Student: The target is a biotin attachment protein from Actinomycetes, possibly a single domain of it: MTDVLFPQMSDRPDATGVIVTWFVQSGETVAEDALIAEVALDKVDAEVLAPASGVITLVAAEDQEVPLGSVIATIA

The starting binder is a nanobody, numbered sequentially rather than by an antibody scheme: QVQLQESGGGLVQPGGSLRLSCAASGSISDLDQMGWYRQPPGKQREWVATIYRSLPTFYADSVKGRFAISRDNAKNTVYLQMNDLKPEDTAVYYCNAIEDDVVSWGQGTQVTVSS

Here is the predicted structure of the unmutated complex.
């Protein structure tokens, strides 16, 4: 099992960001490096790529504010 | 990787309280963050609360004002105080720890809220 983390987009230790868009759904098979989400913090957007191949299960929801570095999905 | 063991789950009536504990196999003072997630029956795992090394705490909207995360570095333990429990809080609760993007998970503890 590989965990997908909210990317480090800020040096602030107390920063939170949001999932803007999930491009995949729980139960979908993803390939390593596939684009799986767009996330945002303040005025900065970033793309999240799958760190491994497998079946993805989402943990964080779109528009949910979550801490940087937290688990947002898992791939098995 | 640190090993984590949750405890303190159980059966409780609506409006009741429980305190979950997550004991770590080593020092937690240097971990980047620790947190609680939960998996309700038939649903995917969802984030509940996080505590950073530097002390900021964060909560999912559904638990704000009812749950409080804290830690005791001397005991290498993180707690989740759950108050005003509701049937929708029924889930297996997992703690995790993150250091340098390495995630460790506990095995989970069952919390059941029913009348």
């Amino acid at each position: 099992m590989t965990d997908v983390l909210f990317p480090q987009m800020s040096d602030r230790p107390d920063a939170t960001g949001v999932i803007v868009t999930w491009f995949v759904q729980s139960g979908e098979t993803v390939a390593e490096d596939a684009l799986i989400a767009e996330v945002a913090l303040d005025k900065v957007d970033a793309e999240v790529l799958a760190p491994a191949s497998g079946v993805i299960t989402l943990v964080a929801a779109e528009d949910q504010e979550v801490p940087l570095g937290s688990v947002i999905a898992t791939i098995a | 990787q640190v090993q984590l063991q949750e405890s303190g789950g159980g059966l409780v009536q609506p409006g009741g309280s429980l305190r979950l504990s997550c004991a770590a196999s080593g020092s937690i003072s240097d971990l980047d963050q620790m947190g609680w997630y939960r998996q309700p029956p038939g649903k995917q795992r969802e984030w509940v609360a996080t505590i950073y090394r530097s002390l900021p705490t964060f909560y999912a909207d559904s638990v704000k004002g009812r749950f409080a995360i804290s830690r005791d570095n001397a005991k290498n333990t993180v707690y989740l105080q759950m108050n005003d429990l509701k049937p929708e809080d029924t889930a297996v609760y997992y703690c995790n720890a993150i250091e340098d993007d390495v995630v460790s998970w506990g095995q989970g503890t069952q919390v059941t809220v029913s009348s």

Where do they meet?

Tutor: The site includes the target's strand residues Asp3, Leu5, Val66 and Pro67, and loops carrying Pro13, Asp14 and Leu68 through Val71. The binder uses all three CDR loops, plus framework residues Tyr37, Gln44, Trp47 and Trp105. Every structure and outcome here is computed, not measured. Each trial modifies the best design so far, called the parent.

Student: The binder's Val103, in CDR3, packs against the target's Asp3, Leu5 and Val71. With tyrosine in its place, is predicted binding weaker or stronger?

Tutor: Much weaker, and no reliable pose emerges. A large ring probably does not fit where valine sits.

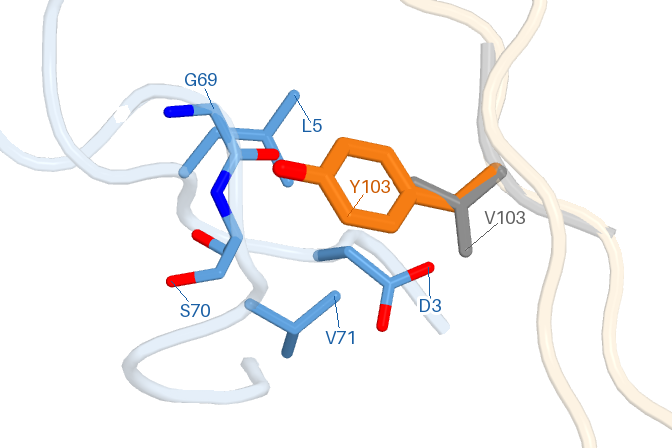
Tyrosine in place of Val103, overlaid on the parent's pose near target Asp3, Leu5 and Val71, with the old side chain gray, the new orange and the target blue. The close-ups each come from a single predicted structure, whose polar contacts are dashed; the text goes by what most predictions agree on, which may be fewer bonds.

Student: Next come histidine in place of Pro56, which rests on target Asp14 from CDR2, and phenylalanine in place of Asn96, which grazes target Val71 from CDR3. Is the prediction better, worse or the same?

Tutor: Worse. The binder's placement becomes uncertain, and the two effects cannot be separated.

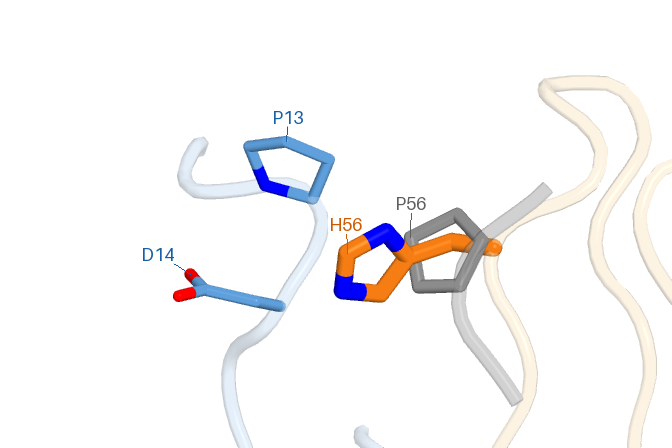
Histidine in place of Pro56, near target Pro13 and Asp14.

Student: The binder's Asp101, in CDR3, lies against target Leu5. Where does leucine in its place stand in the predictions?

Tutor: About level with the parent, which stays. Leucine also touches Leu5, so this contact seems to need no charge.

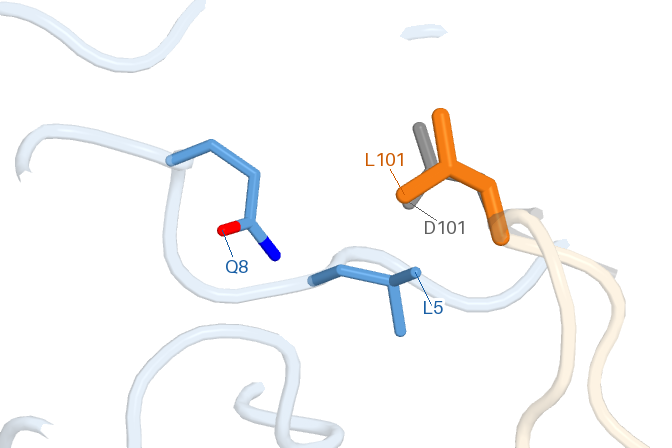
Leucine in place of Asp101, near target Leu5 and Gln8.

Student: Take arginine in place of Pro56, beside target Asp14, and lysine in place of Phe58, which covers target Asp14, Thr16 and Pro67 from CDR2. Do they reduce predicted affinity?

Tutor: Yes, greatly, leaving no dependable pose. Positive charges near Asp14 look attractive, but may not make up for the lost rings.

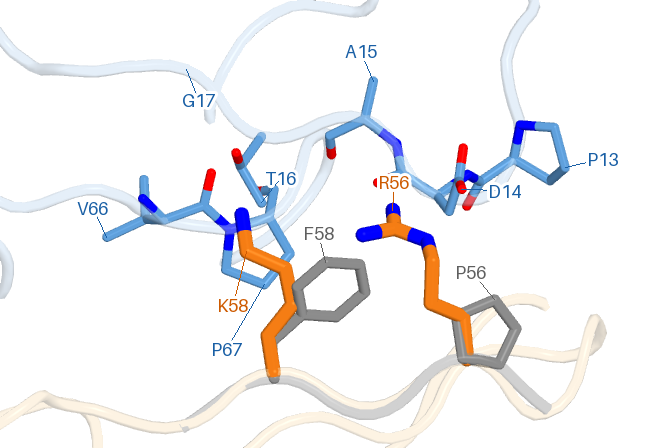
Arginine in place of Pro56 and lysine in place of Phe58, overlaid on the parent's pose near target Pro13, Asp14, Thr16 and Pro67.

Student: The binder's Tyr52, in CDR2, touches target Pro13 and Pro67 and hydrogen bonds to the Leu68 backbone. True or false: leucine in its place, with glutamate in place of Asn96 near target Val71, costs predicted binding.

Tutor: True. No pose is trustworthy. Leucine cannot make tyrosine's hydrogen bond, but glutamate may contribute too.

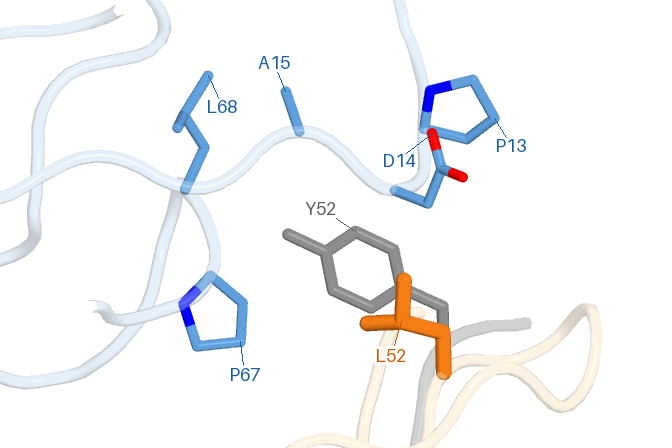
Leucine in place of Tyr52, near target Pro13, Pro67 and Leu68.

Student: What about just lysine in place of Asn96, at the edge of target Val71? Weaker or stronger?

Tutor: Much weaker in the prediction, with no settled pose. Every replacement tried here is larger than asparagine, so space may be tight, though only lysine is tested alone.

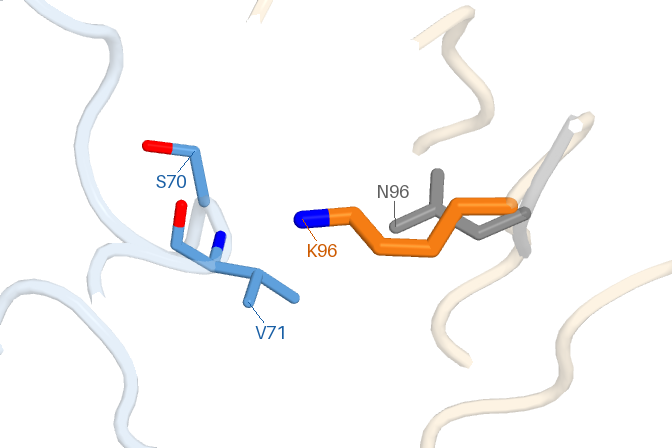
Lysine in place of Asn96, overlaid on the parent's pose near target Ser70 and Val71.

Student: Is aspartate in place of Phe58, the ring over target Asp14, Thr16 and Pro67, better, worse or the same?

Tutor: Far worse, as computed, and again without a clear pose. Aspartate may repel Asp14, but since the lysine variant also suffers, lost aromatic packing is the likelier common cause.

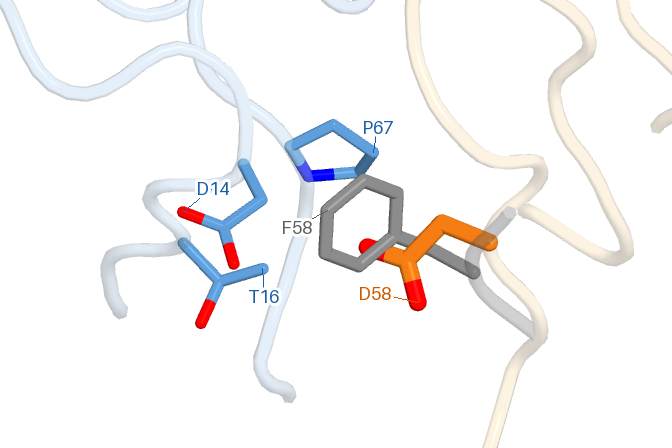
Aspartate in place of Phe58, near target Asp14, Thr16 and Pro67.

Student: In CDR3, Ile98 packs against target Leu5, while Glu99 has no lasting contact. Where does the binder stand with asparagine in place of Ile98 and lysine in place of Glu99?

Tutor: Ahead in predicted binding, so it becomes the parent. Asn98 hydrogen bonds to the target's Gly69 backbone, and the binder's Gln33 now packs on Gly69. Lys99 makes no steady contact, though its charge may suit this acidic target. Neither substitution can be credited alone.

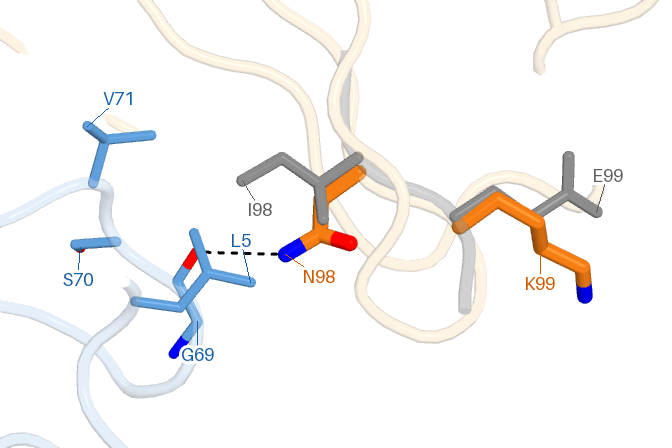
Asparagine in place of Ile98 and lysine in place of Glu99, near target Leu5 and Gly69.

Student: Does valine in place of Asn98, with its bond to the target's Gly69 backbone, reduce predicted affinity?

Tutor: No, it raises it, and Val98 is carried forward with Lys99. Valine only brushes Leu5 and Gly69. The binder's Gln33 picks up a hydrogen bond to the Gly69 backbone, while its Pro56 leaves target Asp14. These contacts do not clearly explain the gain.

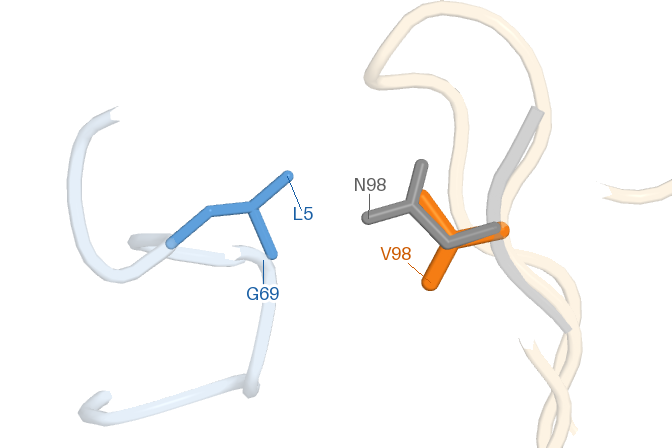
Valine in place of Asn98, near target Leu5 and Gly69.

Student: Tyr52 now touches target Pro67 and bonds to the Leu68 backbone. True or false: leucine in its place, alone, costs predicted binding.

Tutor: True. Leucine reaches Asp14 and Pro67 but makes no hydrogen bond. The binder's Gln33 shifts from target Gly69 to Leu68, and its Trp47 from Pro67 to Gln64. Tyrosine may help hold the whole interface in position.

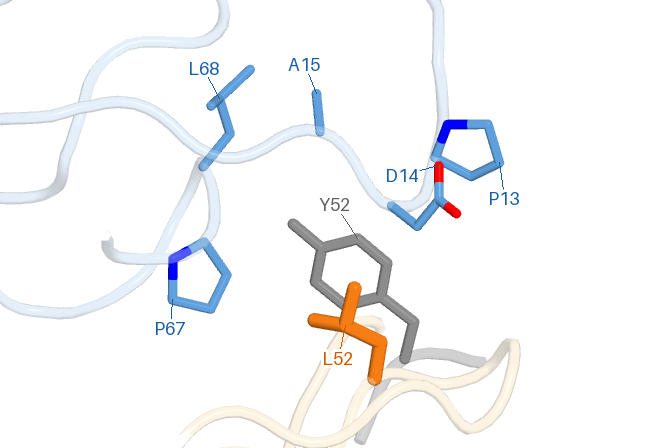
Leucine in place of Tyr52, near target Asp14, Pro67 and Leu68.

Student: Gln33, in CDR1, packs on target Gly69 and bonds to its backbone, and Pro56 now touches target Pro13. With leucine in place of Gln33 and serine in place of Pro56, is the binder weaker or stronger?

Tutor: Much stronger by prediction, making this the new parent. Leu33 lies on Gly69, and Ser56 hydrogen bonds to Asp14. The binder's Tyr52 adds contact with Asp14 and bonds to the Pro13 and Ala15 backbones, though Phe58 leaves Pro67. Serine's hydroxyl suits a carboxylate, and glycine leaves a flat surface for leucine, but their shares of the gain are unknown.

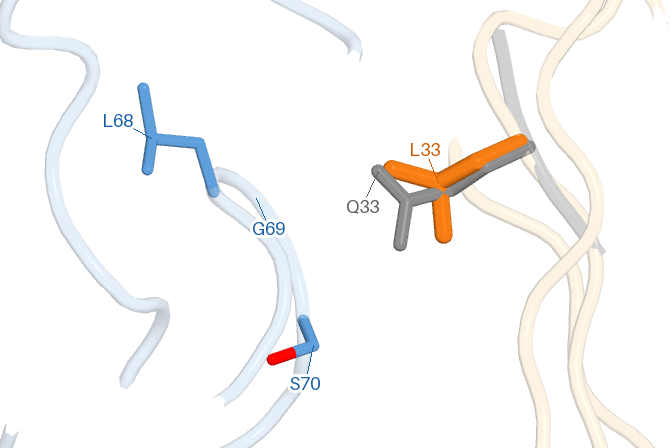
Leucine in place of Gln33, near target Leu68, Gly69 and Ser70.

Student: Now histidine in place of Tyr52, which bonds to the target's Pro13, Ala15 and Leu68 backbones, and threonine in place of Val103, against target Asp3, Leu5 and Val71. Better, worse or the same?

Tutor: Far worse in the modelling. His52 touches Pro13 and Asp14 without those bonds. Thr103 bonds to Asp3 but gives up Leu5 and Val71, and the binder's Gln44 loses its bonds to target Ser26 and Leu58. The new polar contact probably cannot repay these losses.

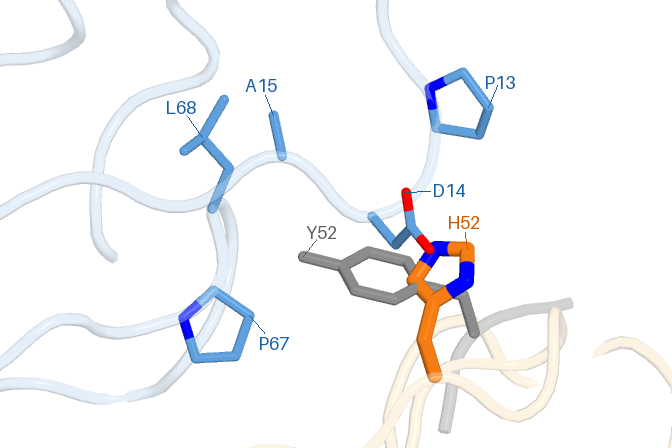
Histidine in place of Tyr52, near target Pro13, Asp14, Ala15 and Leu68.

Student: Consider valine in place of Leu33, on target Gly69, and tryptophan in place of Ser54, which bonds to target Asp14 from CDR2. Where does that variant stand?

Tutor: Far behind the parent in predicted binding. Val33 still touches Gly69, and Trp54 bonds to Asp14 and the Pro13 backbone. However, Tyr52 loses its bonds to Pro13 and Ala15. The bulky tryptophan may displace it, though the shorter valine could also matter.

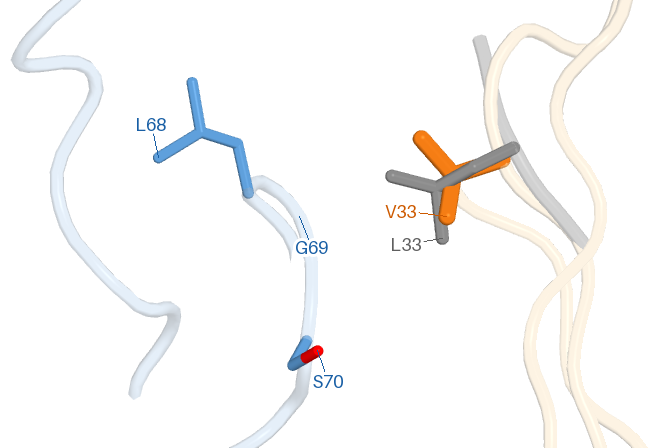
Valine in place of Leu33, near target Leu68, Gly69 and Ser70.

Student: In this parent, Tyr52 bridges the target's Pro13 loop and Leu68. Does leucine in its place reduce predicted affinity here?

Tutor: Yes, it does. Leucine keeps contact with Asp14 and Pro67 but none of the backbone bonds, while the binder's Gln44 and Trp47 slide to other partners. Again, nonpolar packing alone seems not to replace tyrosine.

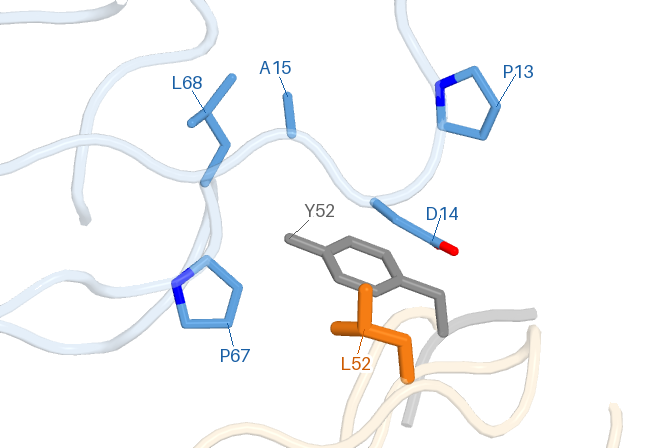
Leucine in place of Tyr52, near target Pro13, Asp14, Ala15, Pro67 and Leu68.

Student: True or false: serine in place of Leu33, on target Gly69, with tryptophan in place of Asp101, on target Leu5, costs predicted binding.

Tutor: True, a great deal. Trp101 spreads over Leu5, Pro7, Gln8 and Gly69, but Ser33 has no stable contact, and Phe58 loses target Ala15. Uncovering the surface under Leu33 may outweigh the added packing, or tryptophan may itself be unfavorable.

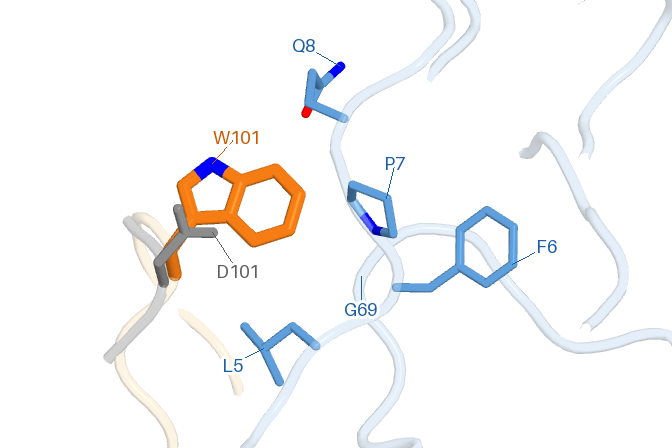
Tryptophan in place of Asp101, near target Leu5, Pro7, Gln8 and Gly69.

Student: How about tyrosine in place of Leu33, on target Gly69, and alanine in place of Val103, against target Asp3, Leu5 and Val71? Weaker or stronger?

Tutor: Predicted to be much weaker. Tyr33 bonds to Gln8 and packs on Leu68 and Gly69, but Ala103 reaches only Asp3. The binder's Ser54 and Ser56 lose their bonds to Asp14, and Tyr52 its bond to Pro13. Alanine is probably too small, and tyrosine may push CDR2 aside.

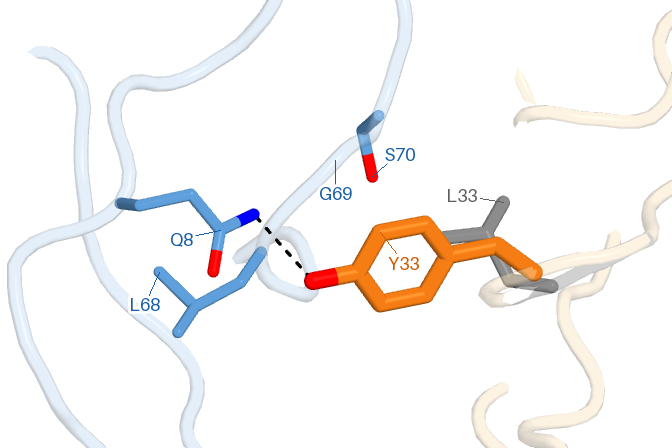
Tyrosine in place of Leu33, near target Gln8, Leu68 and Gly69.

Student: Is the prediction better, worse or the same with valine in place of Thr50, which touches target Pro67 from CDR2, and histidine in place of Val103, over target Asp3, Leu5 and Val71?

Tutor: Far worse, with no credible pose. Histidine may crowd the site as tyrosine appears to, but the substitution at position 50 is never tested alone.

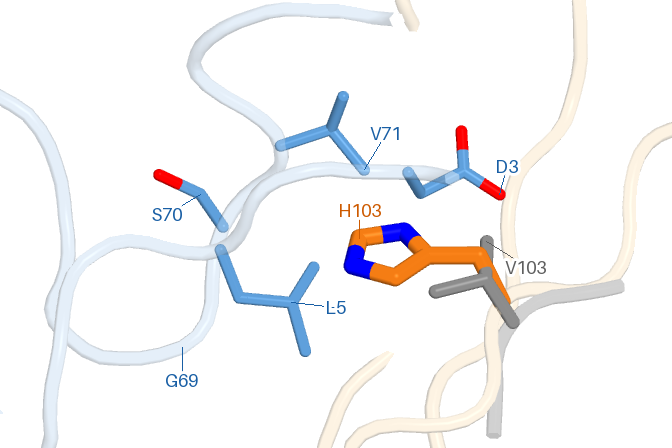
Histidine in place of Val103, overlaid on the parent's pose near target Asp3, Leu5 and Val71.

Student: Which design is best overall?

Tutor: The one carrying Leu33, Ser56, Val98 and Lys99. Its predicted binding is far better than the start's, and its interface is modelled with confidence. Its sequence is: QVQLQESGGGLVQPGGSLRLSCAASGSISDLDLMGWYRQPPGKQREWVATIYRSLSTFYADSVKGRFAISRDNAKNTVYLQMNDLKPEDTAVYYCNAVKDDVVSWGQGTQVTVSS

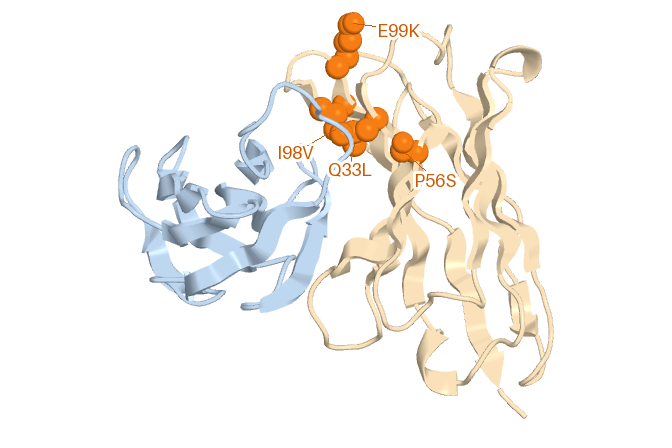
The final complex, with the target pale blue, the binder pale orange and the side chains that differ from the start as orange spheres.

Student: So what does this target want from a binder?

Tutor: In CDR2, the predictions favor tyrosine at 52, bonding to the target's Pro13, Ala15 and Leu68 backbones, small hydroxyl side chains at 54 and 56 facing Asp14, and an aromatic ring at 58. They favor leucine at 33 over Gly69, though that evidence comes from paired substitutions.

In CDR3, they favor valine at 103 against Leu5 and Val71, and valine over asparagine at 98, while 101 accepts aspartate or leucine. The framework contacts, never varied, complete the interface: Tyr37 and Trp105 on target Val71, Gln44 at Ser26 and Leu58, and Trp47 on Val66 and Pro67.

The predictions argue against charge at 58, longer side chains at 96, rings or weaker packing at 103, and any new contact that comes at the expense of Tyr52's backbone bonds.